An antibody Fv against a Streptomyces TrkA C-terminal domain-containing protein

The starting design was an antibody Fv modeled against a TrkA C-terminal domain-containing protein from Streptomyces. All structures here were computed rather than measured, so every effect on binding should be read as a prediction.

Target sequence: MARCAGFDYALVRTVAPDLVTSIPLGRGQVRSKYGVTVVGIERPGEDFTYATAETVVQKGVVIVVTGKTHAVETFAELS

Starting heavy and light variable domains: VH: QVQLKESGPDLVQPSQTLSLTCTVSGFSLTKNGVHWVRQPPGKGLEWVGTLNIAGDTYYNSALKSRLSISRDTSKNQVFLKLSSLETEDTAMYYCTREDLKSASFGTMDYWGQGTSVTVSS VL: DIQMTQTTSSLSASLGDRVTFSCRASQDIDDYLNWYQQKPDGTVKLLIFYADKLESGVPSRFSGSGSGTDYSLTIANLEQEDFATYFCQQDKTPPVTFGSGTKLEIK

The two are predicted to dock like this:
Amino acid sequence: MARCAGFDYALVRTVAPDLVTSIPLGRGQVRSKYGVTVVGIERPGEDFTYATAETVVQKGVVIVVTGKTHAVETFAELS
Amino acid sequence: QVQLKESGPDLVQPSQTLSLTCTVSGFSLTKNGVHWVRQPPGKGLEWVGTLNIAGDTYYNSALKSRLSISRDTSKNQVFLKLSSLETEDTAMYYCTREDLKSASFGTMDYWGQGTSVTVSS
Amino acid sequence: DIQMTQTTSSLSASLGDRVTFSCRASQDIDDYLNWYQQKPDGTVKLLIFYADKLESGVPSRFSGSGSGTDYSLTIANLEQEDFATYFCQQDKTPPVTFGSGTKLEIK
Repeated sequence: MARCAGFDYALVRTVAPDLVTSIPLGRGQVRSKYGVTVVGIERPGEDFTYATAETVVQKGVVIVVTGKTHAVETFAELS
Repeated sequence: QVQLKESGPDLVQPSQTLSLTCTVSGFSLTKNGVHWVRQPPGKGLEWVGTLNIAGDTYYNSALKSRLSISRDTSKNQVFLKLSSLETEDTAMYYCTREDLKSASFGTMDYWGQGTSVTVSS
Repeated sequence: DIQMTQTTSSLSASLGDRVTFSCRASQDIDDYLNWYQQKPDGTVKLLIFYADKLESGVPSRFSGSGSGTDYSLTIANLEQEDFATYFCQQDKTPPVTFGSGTKLEIK
């Protein structure tokens, strides 16, 4: 977990919680609800790619999320 | 054991600022967001705004210019301030808890009992 | 904004009846539809989320159905505590919006 000095923010890799899989990220309201931003996706055998509103995350895929540390931890626990 | 309770004045005058407090128990404001919802007499429910677990605020655009929502996480309190009150702001005001079961934003799994506010000269 | 329409303002029914409440969205909401019960004393509780998922602790005589723009809440075998007002609410697109409610009255 990486944190910025003077701010309690984190950048974390997590297996995507089921509640965000199989829908476009923009259709879900993850930022509004959980206070986190999905910045990227790591699919098996592929390099990191940036997320967009049209990105669809499959079950078992690793996502990279950022936000306040407690929000990121709460989100990661939803798996 | 999850509870939300609204408190504040029941009578306020036009042009004043409404200040309401939602006191929560049975969950942390860092784990669940809180909505404010109001119901004018004899009318339907209107979403006022939300404070999410990160402390970000989201406001109904019809009220945004007069609205401020904040919290004190250590006291388990969420605050609503609505300035430049009009008689149309007369309503029952509820605070509600955002659920954690979905990616959707607006499923309110627990509601406070509501507090009645009358805006009258 | 997505408008939620409950055209029936009140229904009358007897204990043991089956009743159905209707709700229509102004556009497709992809099952992002919740149902709430408001008792006469003003208390509100969640009954159904995501169109047909029963909230924990809600009796199985309550059920939700529908898709797209048209949704329904059904109460089978009405009991005394079911006489209340029922609201639908969409949570697909901010701002979240509610129907005007349908009051269930005893007859």

Numbering runs sequentially along each chain, and binder residues are marked heavy or light. The Fv sat on a largely helical face of the target. CDR-H3 wrapped around the target's Lys33, with heavy Glu98 and Asp99 forming salt bridges to it and heavy Ser102 and Ser104 adding hydrogen bonds. CDR-H1 and CDR-H2 reached the helix running from target His70 to Glu77, while the light chain met target Arg27 and Gln29. Each candidate was made from, and compared with, the best design so far, called the template.

The first candidate combined heavy p.Asn52Arg with light p.Lys92Trp and p.Pro94Ile, and as long as these were included, the binder was predicted to fall far short of the template. Heavy Asn52, in CDR-H2, had hydrogen-bonded to the backbone of target Arg31 and Ser32, while the two CDR-L3 residues had met target Gln29. The variant could not be placed reliably. A long, positive arginine seems a poor replacement for asparagine near target Arg31 and Lys33, but any of the three mutations could have contributed.

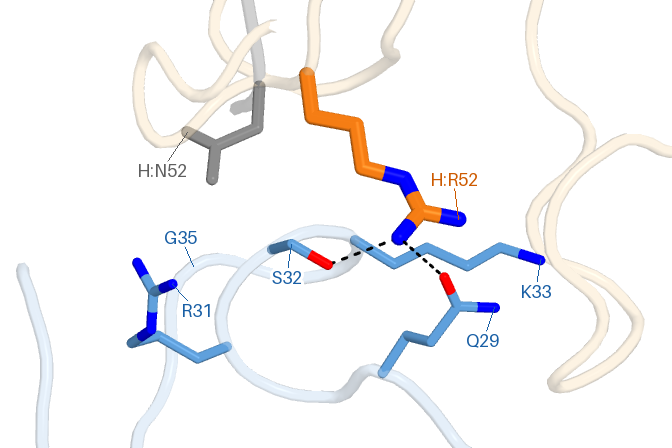
Heavy p.Asn52Arg near target Arg31, Ser32 and Lys33, with the old side chain gray, the new one orange and target residues blue. Here and below, any dashes link polar atoms that lie close in one sampled model; the description keeps to bonds found in a majority of the models.

Bearing light p.Tyr32Leu, the binder was expected to hold the target with about the same strength. This CDR-L1 tyrosine had only grazed target Ile23 and Arg27, and leucine kept no consistent contact. Elsewhere, heavy Lys31 settled against target Thr74. The aromatic ring had apparently contributed little.

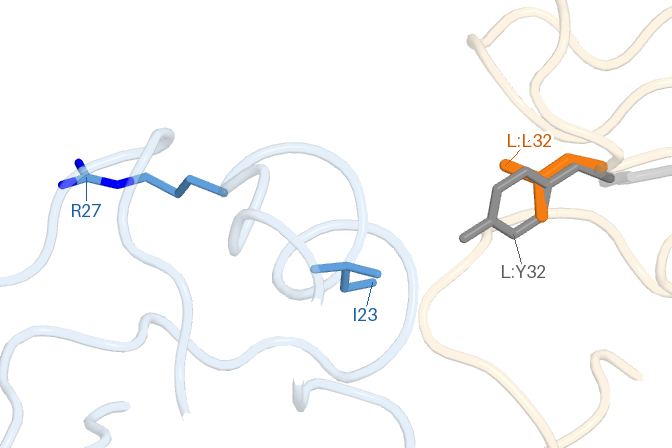
Light p.Tyr32Leu beside target Ile23 and Arg27.

In the modeled complex, heavy p.Ile53Trp was a strongly affinity-reducing mutation. The CDR-H2 isoleucine had nestled against target Tyr34, Ala71 and Thr74, with its backbone hydrogen-bonded to target His70. With tryptophan, no dependable binding mode emerged. This patch between helices probably had room for a branched aliphatic group but not for a rigid double ring.

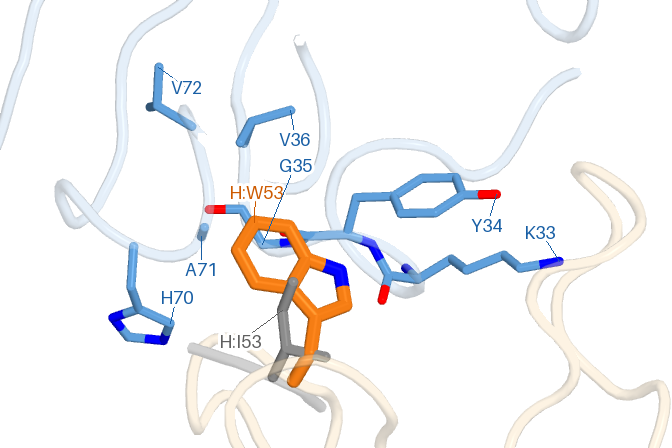
Heavy p.Ile53Trp laid onto the earlier design's pose, near target Tyr34, His70 and Ala71.

With heavy p.Glu98Phe included, the binder was predicted to underperform the template. Phenylalanine still lay against target Lys33 but could not replace the glutamate's salt bridge. The disturbance spread along CDR-H3: heavy Asp99 lost its own salt bridge, heavy Phe105 came off that lysine, and heavy Ala103 lost its backbone hydrogen bond with target Gln29, although heavy Phe105 gained one there. The acid seemed to help organize the loop around the lysine.

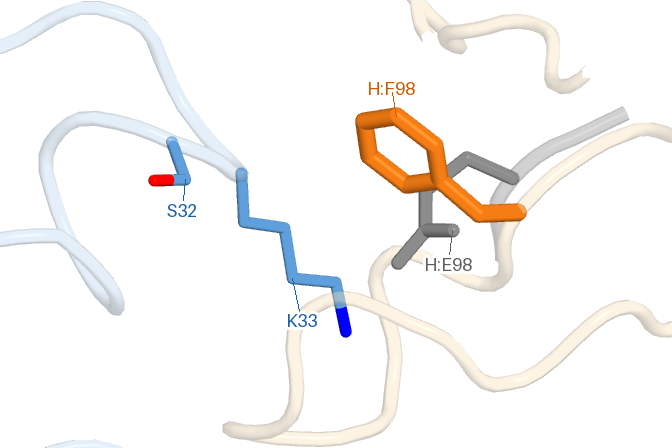
Heavy p.Glu98Phe with target Ser32 and Lys33.

Carrying light p.Lys92Arg, the next candidate bound with essentially unchanged predicted strength. The lysine's backbone hydrogen bond to target Gln29 was gone, and the arginine put its positive charge close to target Arg27. Heavy Asn52 also let go of the target's Arg31 backbone. Exchanging one basic residue for another preserved the charge, which may be why so little changed overall.

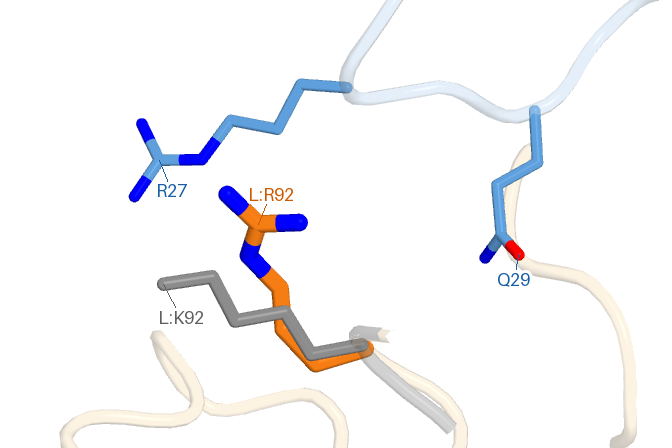
Light p.Lys92Arg near target Arg27 and Gln29.

Together, heavy p.Asn52Arg, p.Ile53Ala, p.Asp99Ser and p.Ser104Gly sharply reduced the computed affinity. No trustworthy arrangement of the complex was found. Besides repeating the arginine at heavy 52, the set trimmed away most of the hydrophobic side chain at heavy 53 and removed an acid paired with target Lys33. Glycine may also have loosened the backbone at heavy 104, which had hydrogen-bonded to that lysine. These effects could not be separated.

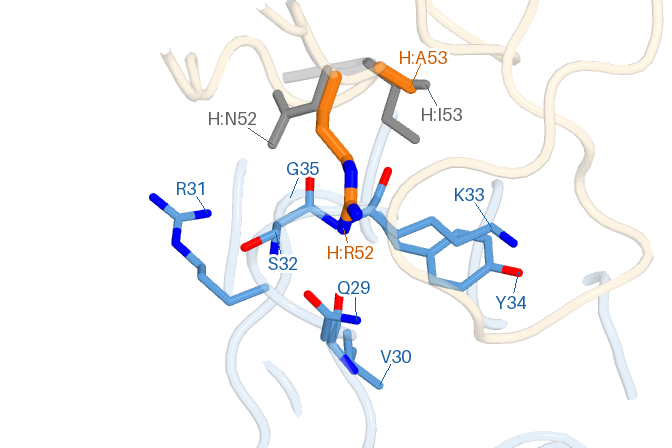
Heavy p.Asn52Arg and p.Ile53Ala laid onto the earlier design's pose, along target Gln29 to Gly35.

As long as it carried heavy p.Glu98Ile, p.Ser102Leu and p.Phe105Tyr, the binder was expected to trail the template badly. All three original residues had contacted target Lys33, through a salt bridge, hydrogen bonds and packing respectively, and the variant's placement was uncertain. Replacing an acid and a hydroxyl with hydrocarbon plausibly left the lysine's charge short of partners, though the tyrosine could have added to the loss.

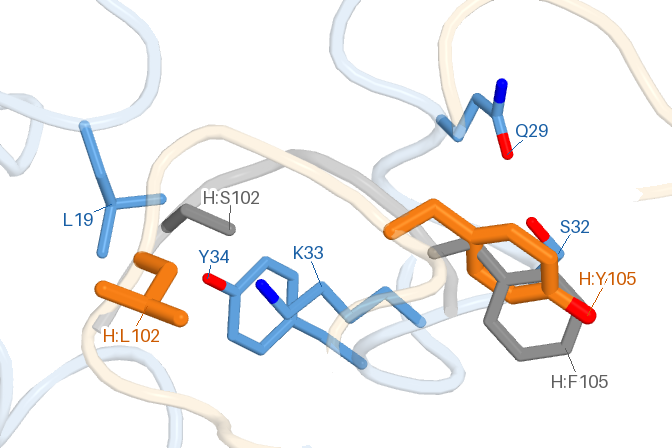
Heavy p.Phe105Tyr and p.Ser102Leu near target Gln29, Ser32, Lys33 and Tyr34.

Bearing heavy p.Ile53Lys, p.Ala54Tyr, p.Tyr58His and p.Ser102Arg, the binder had a much weaker predicted hold. Heavy Ala54 had made a backbone hydrogen bond to target Lys68, and heavy Tyr58 had rested on target Ser32, but the new contacts could not be read from so uncertain a model. Lysine on the hydrophobic patch at heavy 53 and arginine beside target Lys33 were both chemically suspect, although neither was tried alone.

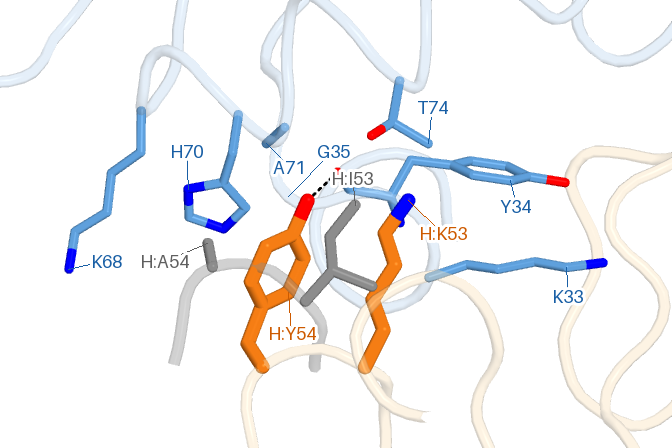
Heavy p.Ile53Lys and p.Ala54Tyr near target Tyr34, Lys68, His70, Ala71 and Thr74.

For the modeled complex, heavy p.Lys31Thr, p.Tyr58Asn and p.Phe105Asn amounted to a large loss of affinity. Heavy Asn105 made new hydrogen bonds to target Ser32 but no longer packed on target Gln29. Heavy Thr31 gave up the salt bridge to target Glu77 and merely brushed target Leu78, while heavy Asn58 scarcely reached target Ser32. Heavy Ile53 also slipped from target His70 and Ala71, and heavy Leu100 from target Tyr34. The added hydrogen bonds apparently could not repay the lost packing and charge pairing.

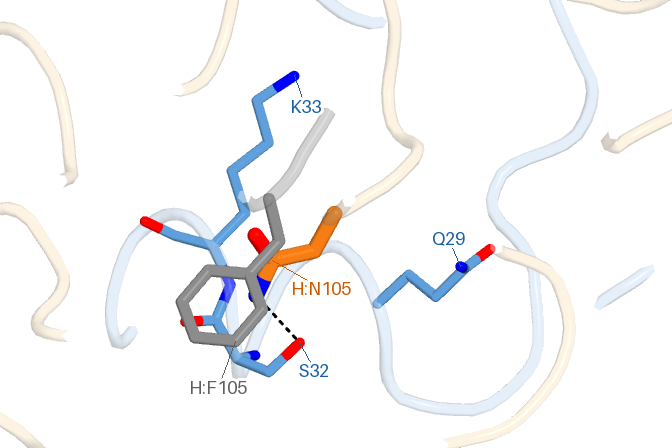
Heavy p.Phe105Asn with target Gln29, Ser32 and Lys33.

With heavy p.Phe105Leu included, the binder was predicted to outbind the template. Leucine covered the same target residues as phenylalanine, Gln29, Ser32 and Lys33, and heavy Leu100 gained packing on target Leu78. The contacts at the mutated position did not explain the gain, though a smaller hydrophobic group may have let CDR-H3 seat more comfortably. This candidate became the template.

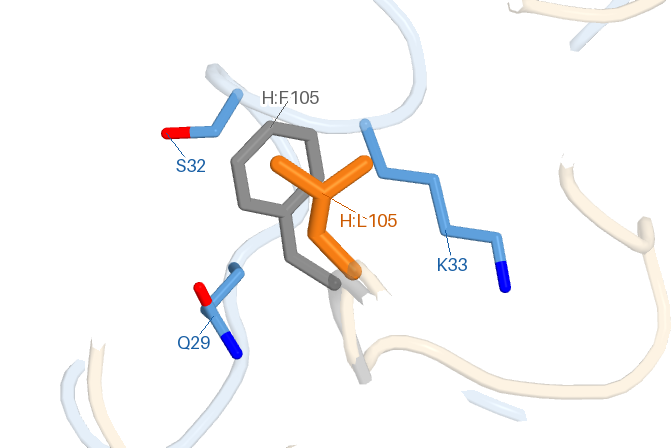
Heavy p.Phe105Leu against target Gln29, Ser32 and Lys33.

Bearing heavy p.Ala103Ile, the binder showed about the same computed affinity. Alanine, in the middle of CDR-H3, had packed only on target Leu19. Isoleucine extended to target Val20, Ile23, Gly28 and Val30 as well, keeping the backbone hydrogen bond with target Gln29. The side chain suited this hydrophobic surface, yet the wider contact brought no clear benefit, and the mutation was not kept.

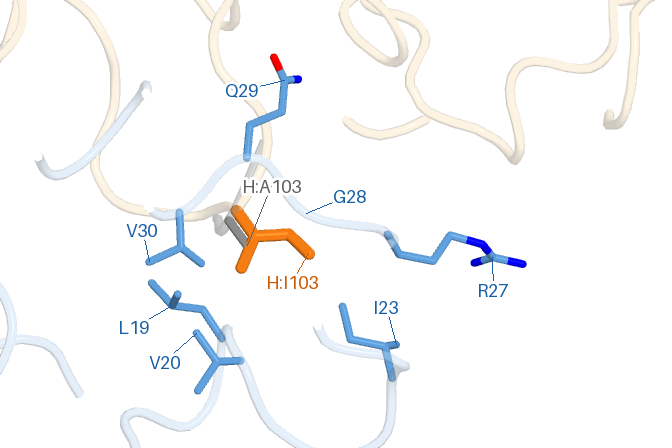
Heavy p.Ala103Ile among target Leu19, Val20, Ile23, Gly28 and Val30.

The combination of heavy p.Ile53Leu, heavy p.Ser102Thr and light p.Tyr32Arg was affinity-enhancing in the model. Heavy Leu53 stayed on target Tyr34 and Ala71, without the contacts to target His70 and Thr74 in this structure. Heavy Thr102 preserved the serine's hydrogen bonds to target Lys33 and Tyr34, and light Arg32 only skimmed target Ile23 and Arg27. Heavy Leu100 left target Leu78. Both heavy mutations conserved the local chemistry, but nothing in the contacts accounted for the improvement. All three passed into the new template.

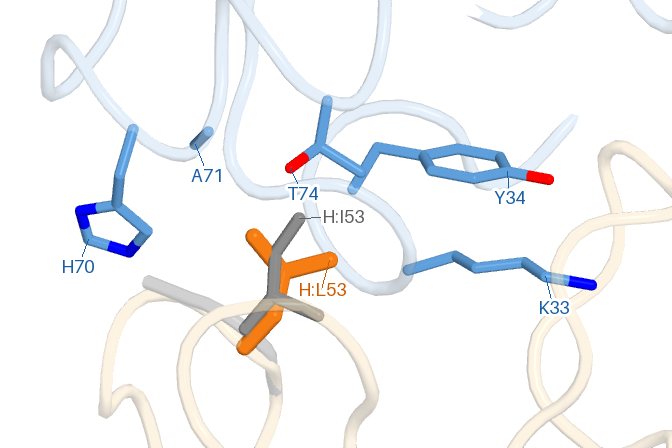
Heavy p.Ile53Leu near target Tyr34, His70, Ala71 and Thr74.

As long as heavy p.Leu100Pro, p.Thr102Ser and p.Leu105Phe were present, the binder was expected to lag behind the template. The latter two were reversions: heavy Phe105 kept the same partners, while heavy Ser102 retained only a backbone hydrogen bond to target Lys33. Proline lost the leucine's packing and backbone hydrogen bond with target Tyr34. Heavy Asp99 lost its salt bridge, and heavy Ala103 its bond with target Gln29. Proline lacks an amide hydrogen and may have distorted the loop, but undoing an earlier gain at heavy 105 probably mattered too.

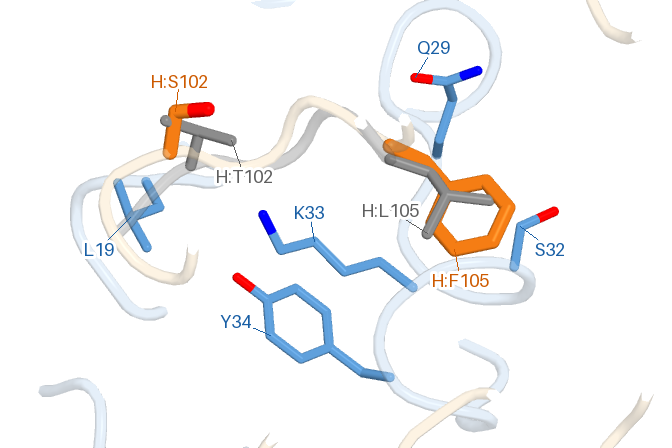
Heavy p.Leu105Phe and p.Thr102Ser near target Gln29, Ser32, Lys33 and Tyr34.

Bearing heavy p.Thr30Asn, p.Asp99Glu and p.Ala103Ile with light p.Lys92Asp, the binder was predicted to grip the target more strongly. Heavy Asn30 added a hydrogen bond to the existing packing on target His70. Heavy Glu99 kept the salt bridge to target Lys33 and also bonded to it through the backbone, and heavy Ile103 again spread over the patch around target Leu19. Light Asp92 turned a like-charge approach to target Arg27 into a salt bridge. Light Arg32 now hydrogen-bonded to the backbone of that arginine, despite their shared charge. The charge reversal was an attractive explanation, particularly as the isoleucine had been neutral alone, but it was never isolated. This candidate became the template.

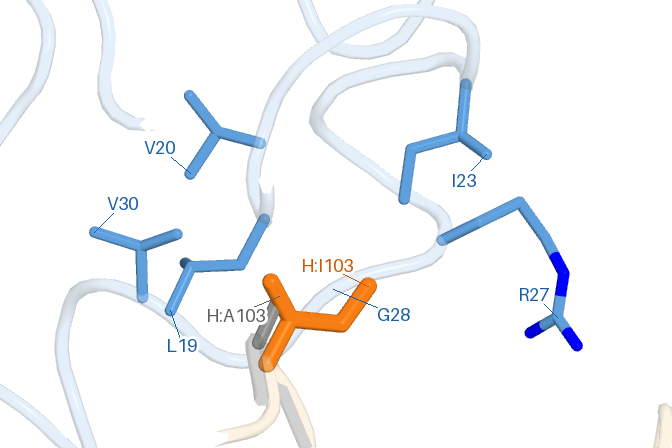
Heavy p.Ala103Ile with target Leu19, Val20, Ile23 and Gly28.

In the computed complex, heavy p.Thr102Val was an affinity-reducing mutation. Valine has nearly the shape of threonine but no hydroxyl, and it kept only the backbone hydrogen bond to target Lys33, losing the side-chain bond and the link to target Tyr34. Heavy Glu99 lost its salt bridge, and heavy Ile103 and Leu105 lost contacts with target Gln29. The hydroxyl thus appeared to support the surrounding network.

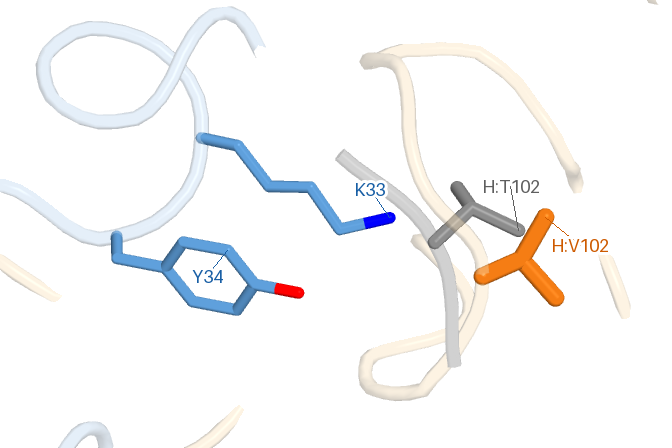
Heavy p.Thr102Val beside target Lys33 and Tyr34.

With light p.Asp30Trp included, the binder was predicted to track the template closely. The CDR-L1 aspartate's salt bridge to target Arg27 gave way to tryptophan packing on the same residue, and heavy Leu53 lost a contact with target Thr74. An aromatic face can lie favorably against arginine, which may have offset the missing charge. The template was retained.

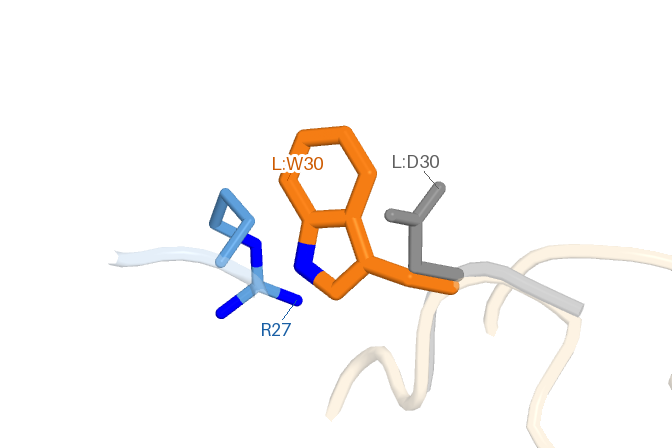
Light p.Asp30Trp against target Arg27.

The best design overall therefore carried heavy p.Thr30Asn, p.Ile53Leu, p.Asp99Glu, p.Ser102Thr, p.Ala103Ile and p.Phe105Leu, with light p.Tyr32Arg and p.Lys92Asp. It was predicted to bind far better than the starting Fv, and its interface was modeled with confidence.

Final heavy and light variable domains: VH: QVQLKESGPDLVQPSQTLSLTCTVSGFSLNKNGVHWVRQPPGKGLEWVGTLNLAGDTYYNSALKSRLSISRDTSKNQVFLKLSSLETEDTAMYYCTREELKTISLGTMDYWGQGTSVTVSS VL: DIQMTQTTSSLSASLGDRVTFSCRASQDIDDRLNWYQQKPDGTVKLLIFYADKLESGVPSRFSGSGSGTDYSLTIANLEQEDFATYFCQQDDTPPVTFGSGTKLEIK

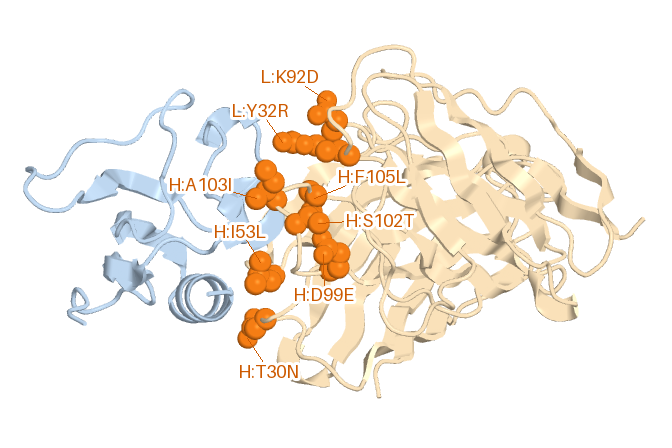
The final complex, with the target pale blue, the binder pale orange and side chains that differ from the start as orange spheres.

Above all, the predictions favored a polar cradle for target Lys33: acids at heavy 98 and 99 and a small hydroxyl-bearing residue at heavy 102. Around it they favored moderate aliphatic side chains, with leucine over phenylalanine at heavy 105, leucine or isoleucine at heavy 53, and leucine retained at heavy 100 against target Tyr34. Heavy 103 accepted alanine or isoleucine. Toward the edges, the best model had heavy Asn30 on target His70, heavy Lys31 paired with target Glu77 and light Asp92 paired with target Arg27, while light 30 and 32 were more permissive. The predictions argued against tryptophan at heavy 53 and against nonpolar replacements at heavy 98 or 102. Less certainly, since these appeared only in combinations, they also disfavored arginine at heavy 52 or 102 and proline at heavy 100.